The binder covers a surface formed mostly by the strands of its target, a nicotinic acid mononucleotide adenyltransferase from a Marinimicrobia bacterium. Aromatic side chains lie there among charged ones, with loops at the edges. The binder is a nanobody, and both chains are numbered sequentially, without an antibody numbering scheme.

Target sequence: MRNYLIISLLFLSVGFCQQIIHTTAYENGNIKSITYYNKTRNGLEKVKYEQYYKNGQKMEEITFKDDKQVGKWTFYNIDGSVRGVIEY

Starting nanobody: QVQLVESGGGLVQAGGSLRLSCAASRSIPSAIRMGWYRQAPGKQRELVADILVDRNANYADSVKGRFTIARDNAKNTAYLQMNSLKPEDTAVYYCNAVWHRGGRRELWGQGTQVTVSS

The predicted pose of the binder on its target:
Amino acid sequence: MRNYLIISLLFLSVGFCQQIIHTTAYENGNIKSITYYNKTRNGLEKVKYEQYYKNGQKMEEITFKDDKQVGKWTFYNIDGSVRGVIEY
Amino acid sequence: QVQLVESGGGLVQAGGSLRLSCAASRSIPSAIRMGWYRQAPGKQRELVADILVDRNANYADSVKGRFTIARDNAKNTAYLQMNSLKPEDTAVYYCNAVWHRGGRRELWGQGTQVTVSS
């Protein structure tokens, strides 16, 4: 019950899909992770995942298509510079 | 079922050294990222250090210059050399590995206790 699962609904436009964002946070309030979904007729489709360091800098990001990891998996140093990229 | 197994923890006096090891219980694809996290009583788990498959290493400010992370890619094993240990380094140390098999996969070890006495 004390673990927060924050779900934010973001309606960007009257387009073909709605984007839903699921976030988690560190105890200092900084974002720990963000998962991005598109709502489709058949349910939620994951499109992006981001993880963050406690200092607010991005740690990694992943892109999905059809619920499969695709494209670049990017890793960052704690100072915000890119430390690695793997493509799928 | 694959598990990560930590070893090398224990009791040590301040100023001392310990070397932690982390290995998978069975063969897995080479981990893209391996890391060490720690959790002291009453605190949240925090990143200590991590290392990518190309050995690019990243450290928390609190351990820079004292701790060194390394990996053996052939054995899918990570090591954490902890020097100049302080009582505030006392925690359970957890190994973490991230790899790809049809998507991002992540494993955590059960943890190994490190206790630094003054």

All structures and binding changes here are computed from predicted interfaces, and none is measured. Each variant mutates the baseline, the best nanobody so far, and is compared with it.

We begin in CDR2 with L52F+D54E. L52 rests against target F75 and R83, while D54 has no lasting contact. The change is predicted to hurt binding. No reliable binding mode emerges; phenylalanine may be too bulky here, though the two mutations cannot be separated.

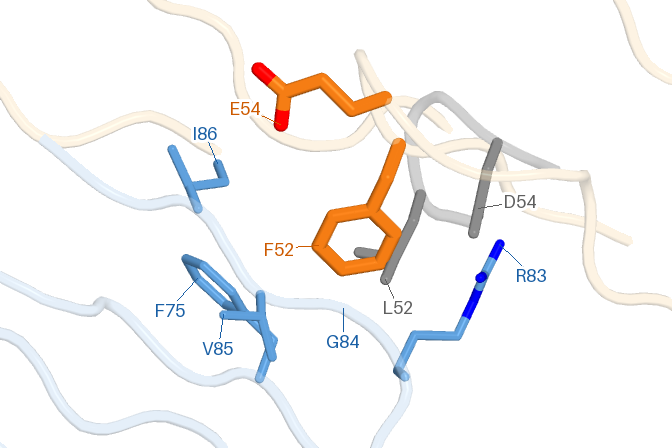
L52F+D54E near target F75, R83 and I86, with old side chains gray, new ones orange and target residues blue. Throughout, dashed lines are the polar contacts of just the one model drawn; only those that persist from model to model count as bonds in the text.

L52M+R104A pairs the same leucine with a CDR3 arginine. R104 lies against target Y49, I62 and W73, hydrogen-bonds to Q51 and forms a salt bridge with E60. This makes a poorer predicted binder. M52 keeps leucine's contacts, but A104 retains only W73 and a backbone hydrogen bond to Q69. Losing arginine's reach and charge is the likelier cause.

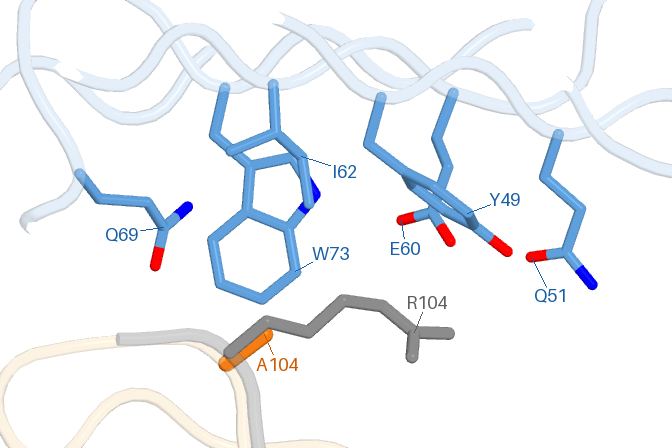
R104A among target Y49, Q51, E60, I62 and W73.

D54S+N58Y alters the uninvolved D54 along with N58, which hydrogen-bonds to target Y53 and the I78 backbone and leans on R83. The variant should bind about as well as the baseline, which stays. S54 grazes target I86, and Y58 merely brushes R83. Asparagine's hydrogen bonds thus appear dispensable.

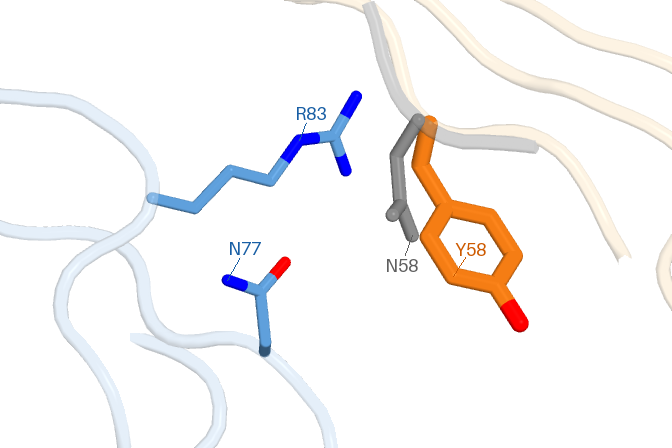
N58Y near target N77 and R83, with the old binder laid onto the new pose.

Consider D50E+D54S, where D50 forms a salt bridge with target R83. Computed binding is much weaker, and the complex has no dependable pose. Since D54S was just tolerated, suspicion falls on D50E. Glutamate keeps the charge, but its extra carbon may misplace it.

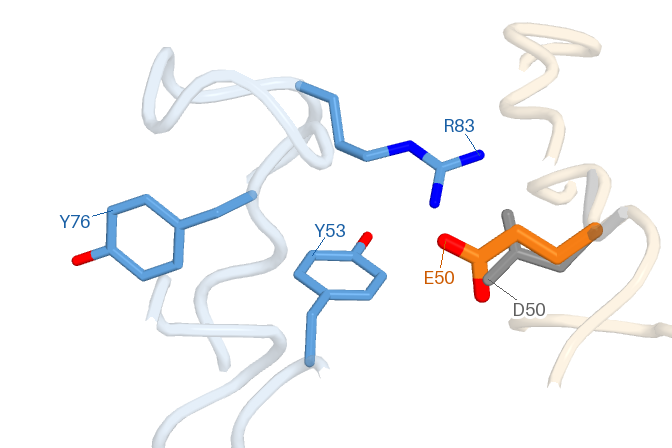
D50E near target Y53, Y76 and R83, overlaid on the earlier pose.

L52W+N58V replaces the leucine on target F75 and R83 and the asparagine bonded to Y53. Per the model, binding moves sharply downward, with no trustworthy placement. Position 58 has accepted tyrosine, so crowding by the large tryptophan is the more plausible explanation.

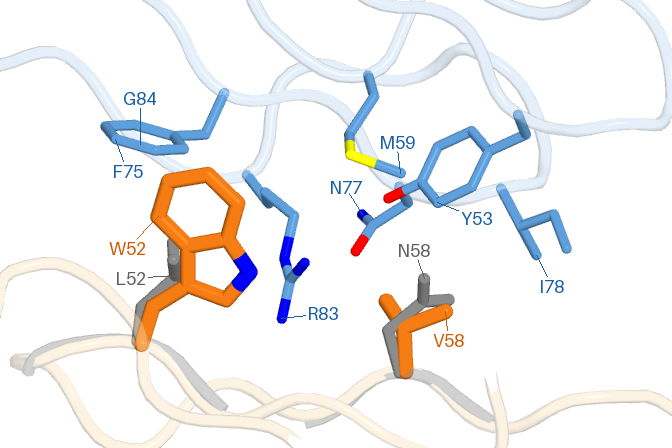
L52W+N58V near target Y53, F75, I78 and R83, overlaid on the earlier pose.

In R33S+V98A, R33 of CDR1 skims target Q51, M59 and F75, and V98 of CDR3 sits against W73. The change is predicted to hurt binding badly. The pose becomes uncertain, perhaps because shortening both side chains uncovers the target's aromatic rings.

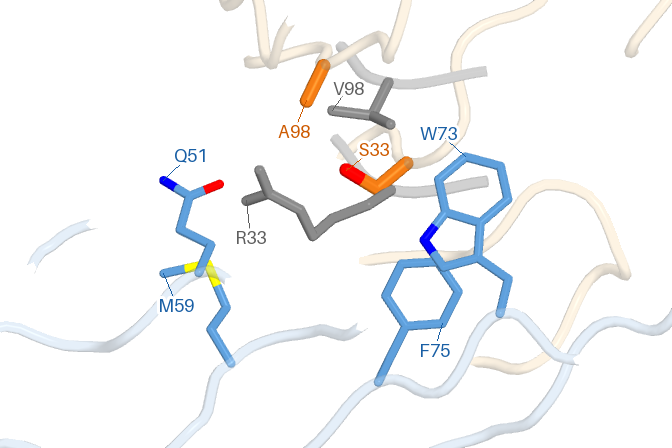
R33S+V98A near target Q51, M59, W73 and F75.

Next comes I32V+W99K. I32 touches target W73, F75 and I86, whereas W99 hardly reaches W73. The result is a better predicted binder, and it becomes the baseline. V32 stays on both rings, and K99 remains peripheral. Elsewhere, binder N56 gains a hydrogen bond to target R83 and H100 meets V70, although binder R33 approaches the like-charged R83. A small resettling may explain the gain, which belongs to the pair.

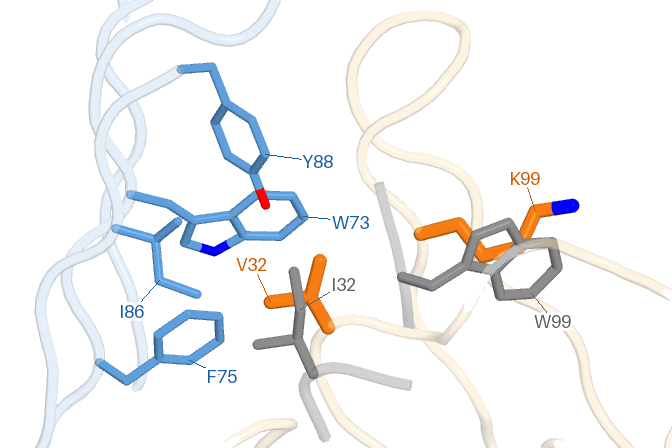
I32V+W99K near target W73, F75, I86 and Y88.

P29L+N58A changes a proline with no stable target contact and the asparagine touching target Y53 and R83. The variant should bind more tightly, and both mutations carry forward. L29 also stays clear of the target, and A58 only grazes R83. The contacts do not explain the improvement.

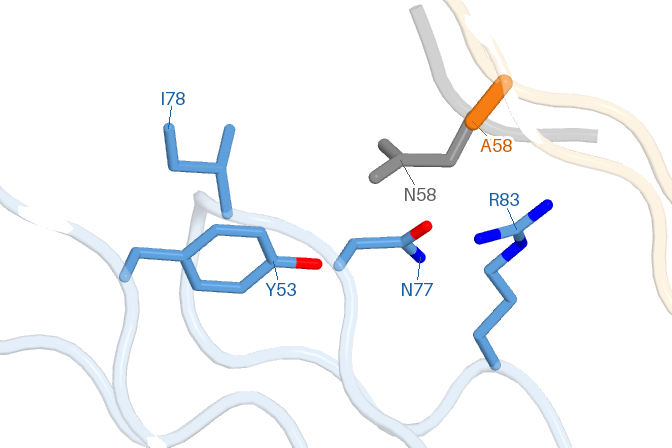
N58A near target Y53, N77, I78 and R83.

D50E+L52E acts on two neighbors of target R83: D50 holds it by a salt bridge and a backbone hydrogen bond, and L52 lies against it and F75. Modelled binding is far weaker, with no settled pose. Extra negative charge might seem to suit an arginine, but it probably costs the nonpolar contact with F75, and D50E is already suspect.

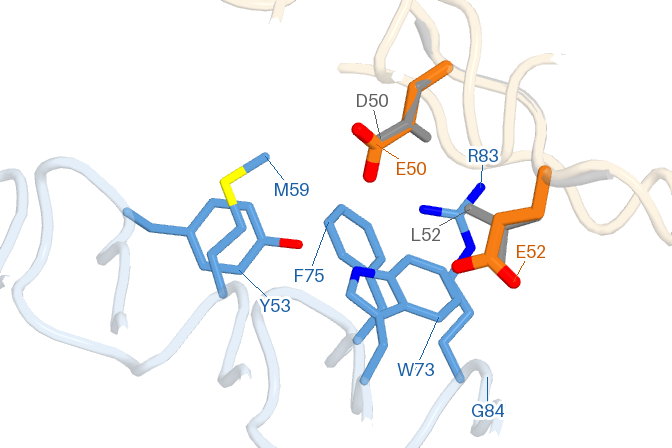
D50E+L52E near target M59, F75 and R83, overlaid on the earlier pose.

With I51W+L52Q, the old residues are I51, at the fringe of target R83, and the leucine on F75 and R83. Predicted binding drops steeply, and no convincing complex forms. Glutamine may be too polar for this patch, or tryptophan may distort CDR2.

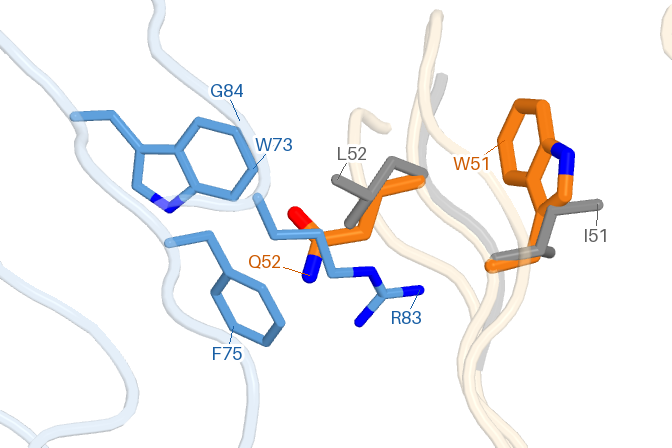
I51W+L52Q near target W73, F75 and R83, overlaid on the earlier pose.

D50N+G103F replaces the aspartate paired with target R83 and a glycine whose backbone hydrogen-bonds to that of target K68. The change is expected to harm binding severely. The model cannot place the nanobody reliably. Asparagine cannot make a salt bridge, and phenylalanine restricts backbone angles that glycine allows; either could be responsible.

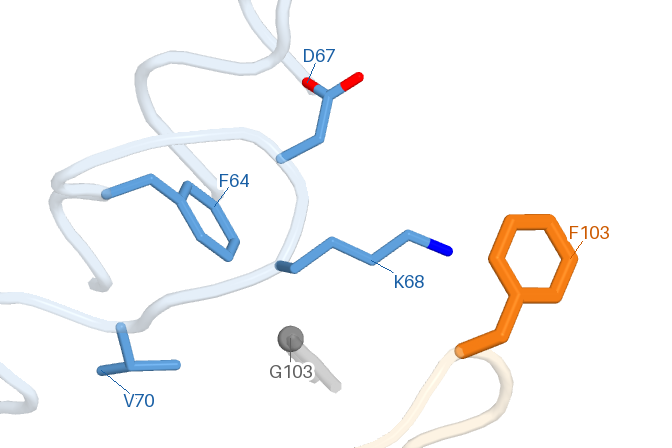
G103F near target F64, D67, K68 and V70, overlaid on the earlier pose.

L52S+A57P changes the leucine covering target F75 and R83, plus an alanine that scarcely meets R83. This makes a much poorer predicted binder, without a credible pose. Serine probably leaves F75 uncovered, while proline may strain the backbone beside binder N56.

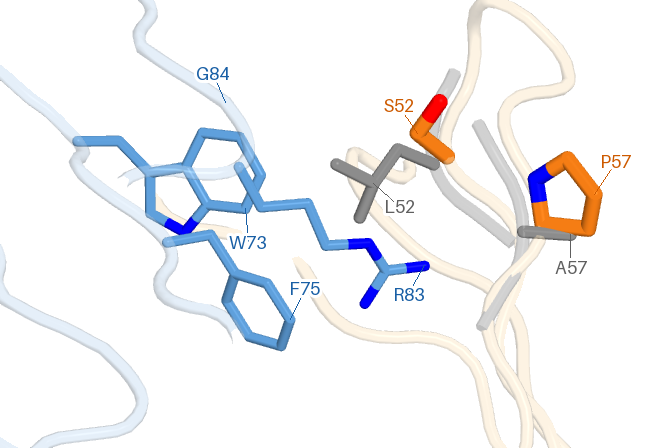
L52S+A57P near target W73, F75 and R83, overlaid on the earlier pose.

Now take A31M+H100P. A31 makes no regular contact, and H100 rests on target W73 and Y88. The variant should bind more tightly, so it is the new baseline. M31 stays off the target, while P100 lies against V70 as well as W73 and Y88. Proline's compact nonpolar ring plausibly suits this patch and may stiffen CDR3, though its effect is not isolated.

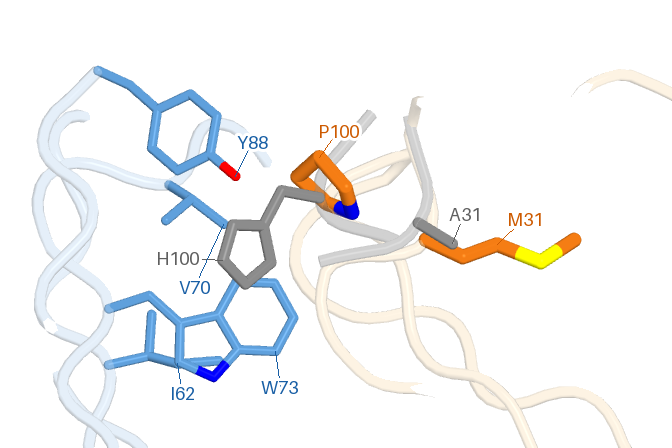
A31M+H100P, with target I62, V70, W73 and Y88.

In N56S+A57T, N56 hydrogen-bonds to both the backbone and side chain of target R83, which A57 only brushes. Computed binding is far weaker. S56 keeps part of this network but loses a bond to the R83 backbone, and T57 remains marginal. The shorter serine may hold the arginine less well.

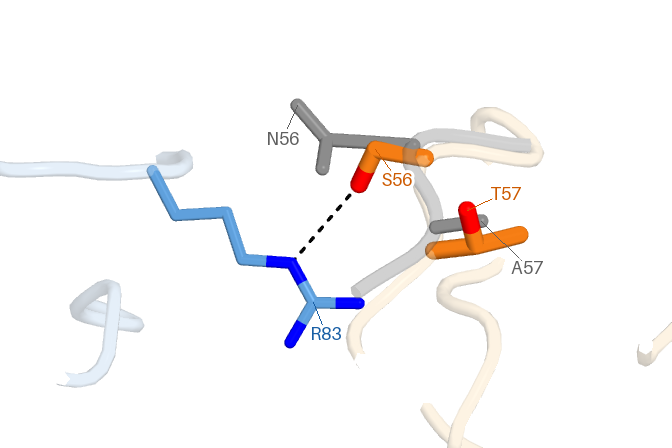
N56S+A57T beside target R83.

A57T+R101G repeats the mutation at the edge of target R83 and removes an arginine with no persistent contact. Predicted binding moves neither up nor down to any clear degree, and the baseline stays. T57 still grazes R83, and G101 touches nothing steadily. This points to N56S as the earlier problem. However, binder N56 loses its bond to the R83 backbone here too, so that bond alone cannot explain the difference.

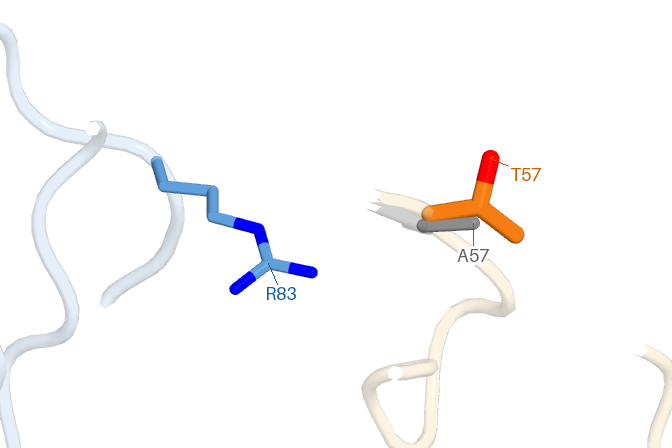
A57T beside target R83.

V53S+N56S combines a valine that skims target I86 with the asparagine bonded to R83. The change is predicted to hurt binding greatly. S53 still skims I86, but S56 bonds to R83 only through its own backbone. Binder P100 also leaves target V70, and G103 loses its bond to K68. The shared mutation again implicates position 56.

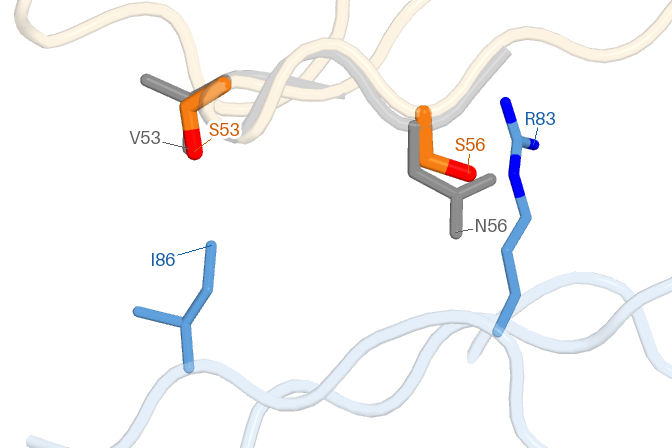
V53S+N56S near target R83 and I86.

D50E+P100M alters the salt bridge to target R83 and the proline on V70, W73 and Y88. This makes a far poorer predicted binder, with no well-defined pose. D50E accompanies a large loss every time it appears, so we cannot tell whether methionine also does harm.

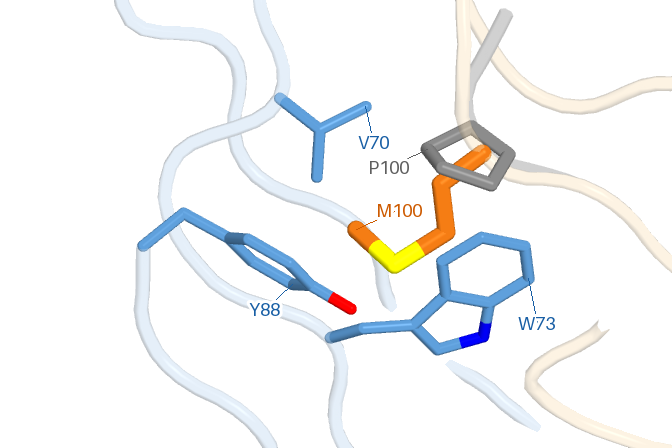
P100M near target V70, W73 and Y88, overlaid on the earlier pose.

The best design overall carries P29L+A31M+I32V+N58A+W99K+H100P. It is predicted to bind far better than the start, with moderate confidence in its interface.

Final nanobody: QVQLVESGGGLVQAGGSLRLSCAASRSILSMVRMGWYRQAPGKQRELVADILVDRNAAYADSVKGRFTIARDNAKNTAYLQMNSLKPEDTAVYYCNAVKPRGGRRELWGQGTQVTVSS

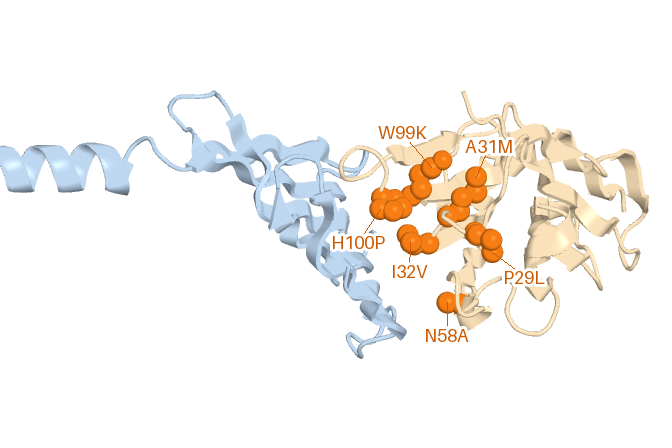
The final complex, with the target pale blue, the binder pale orange and side chains differing from the start as orange spheres.

What does this target want? Around its R83, the predictions favor a short acidic side chain at binder position 50, asparagine at 56, and leucine at 52, which also covers target F75. On the nonpolar surface of target V70, W73, F75, I86 and Y88, they favor compact side chains: binder V32, V98 and P100. They also favor keeping binder R104, which reaches target E60 while lying along Y49, I62 and W73, and G103 against the K68 backbone. Binder positions 54, 57, 58 and 101 appear more tolerant.

The predictions argue against lengthening or neutralizing binder D50, placing aromatic or polar residues at 52, shortening N56 or R104, and trimming R33 and V98 together. Because every variant pairs its mutations, each single-position preference remains an inference.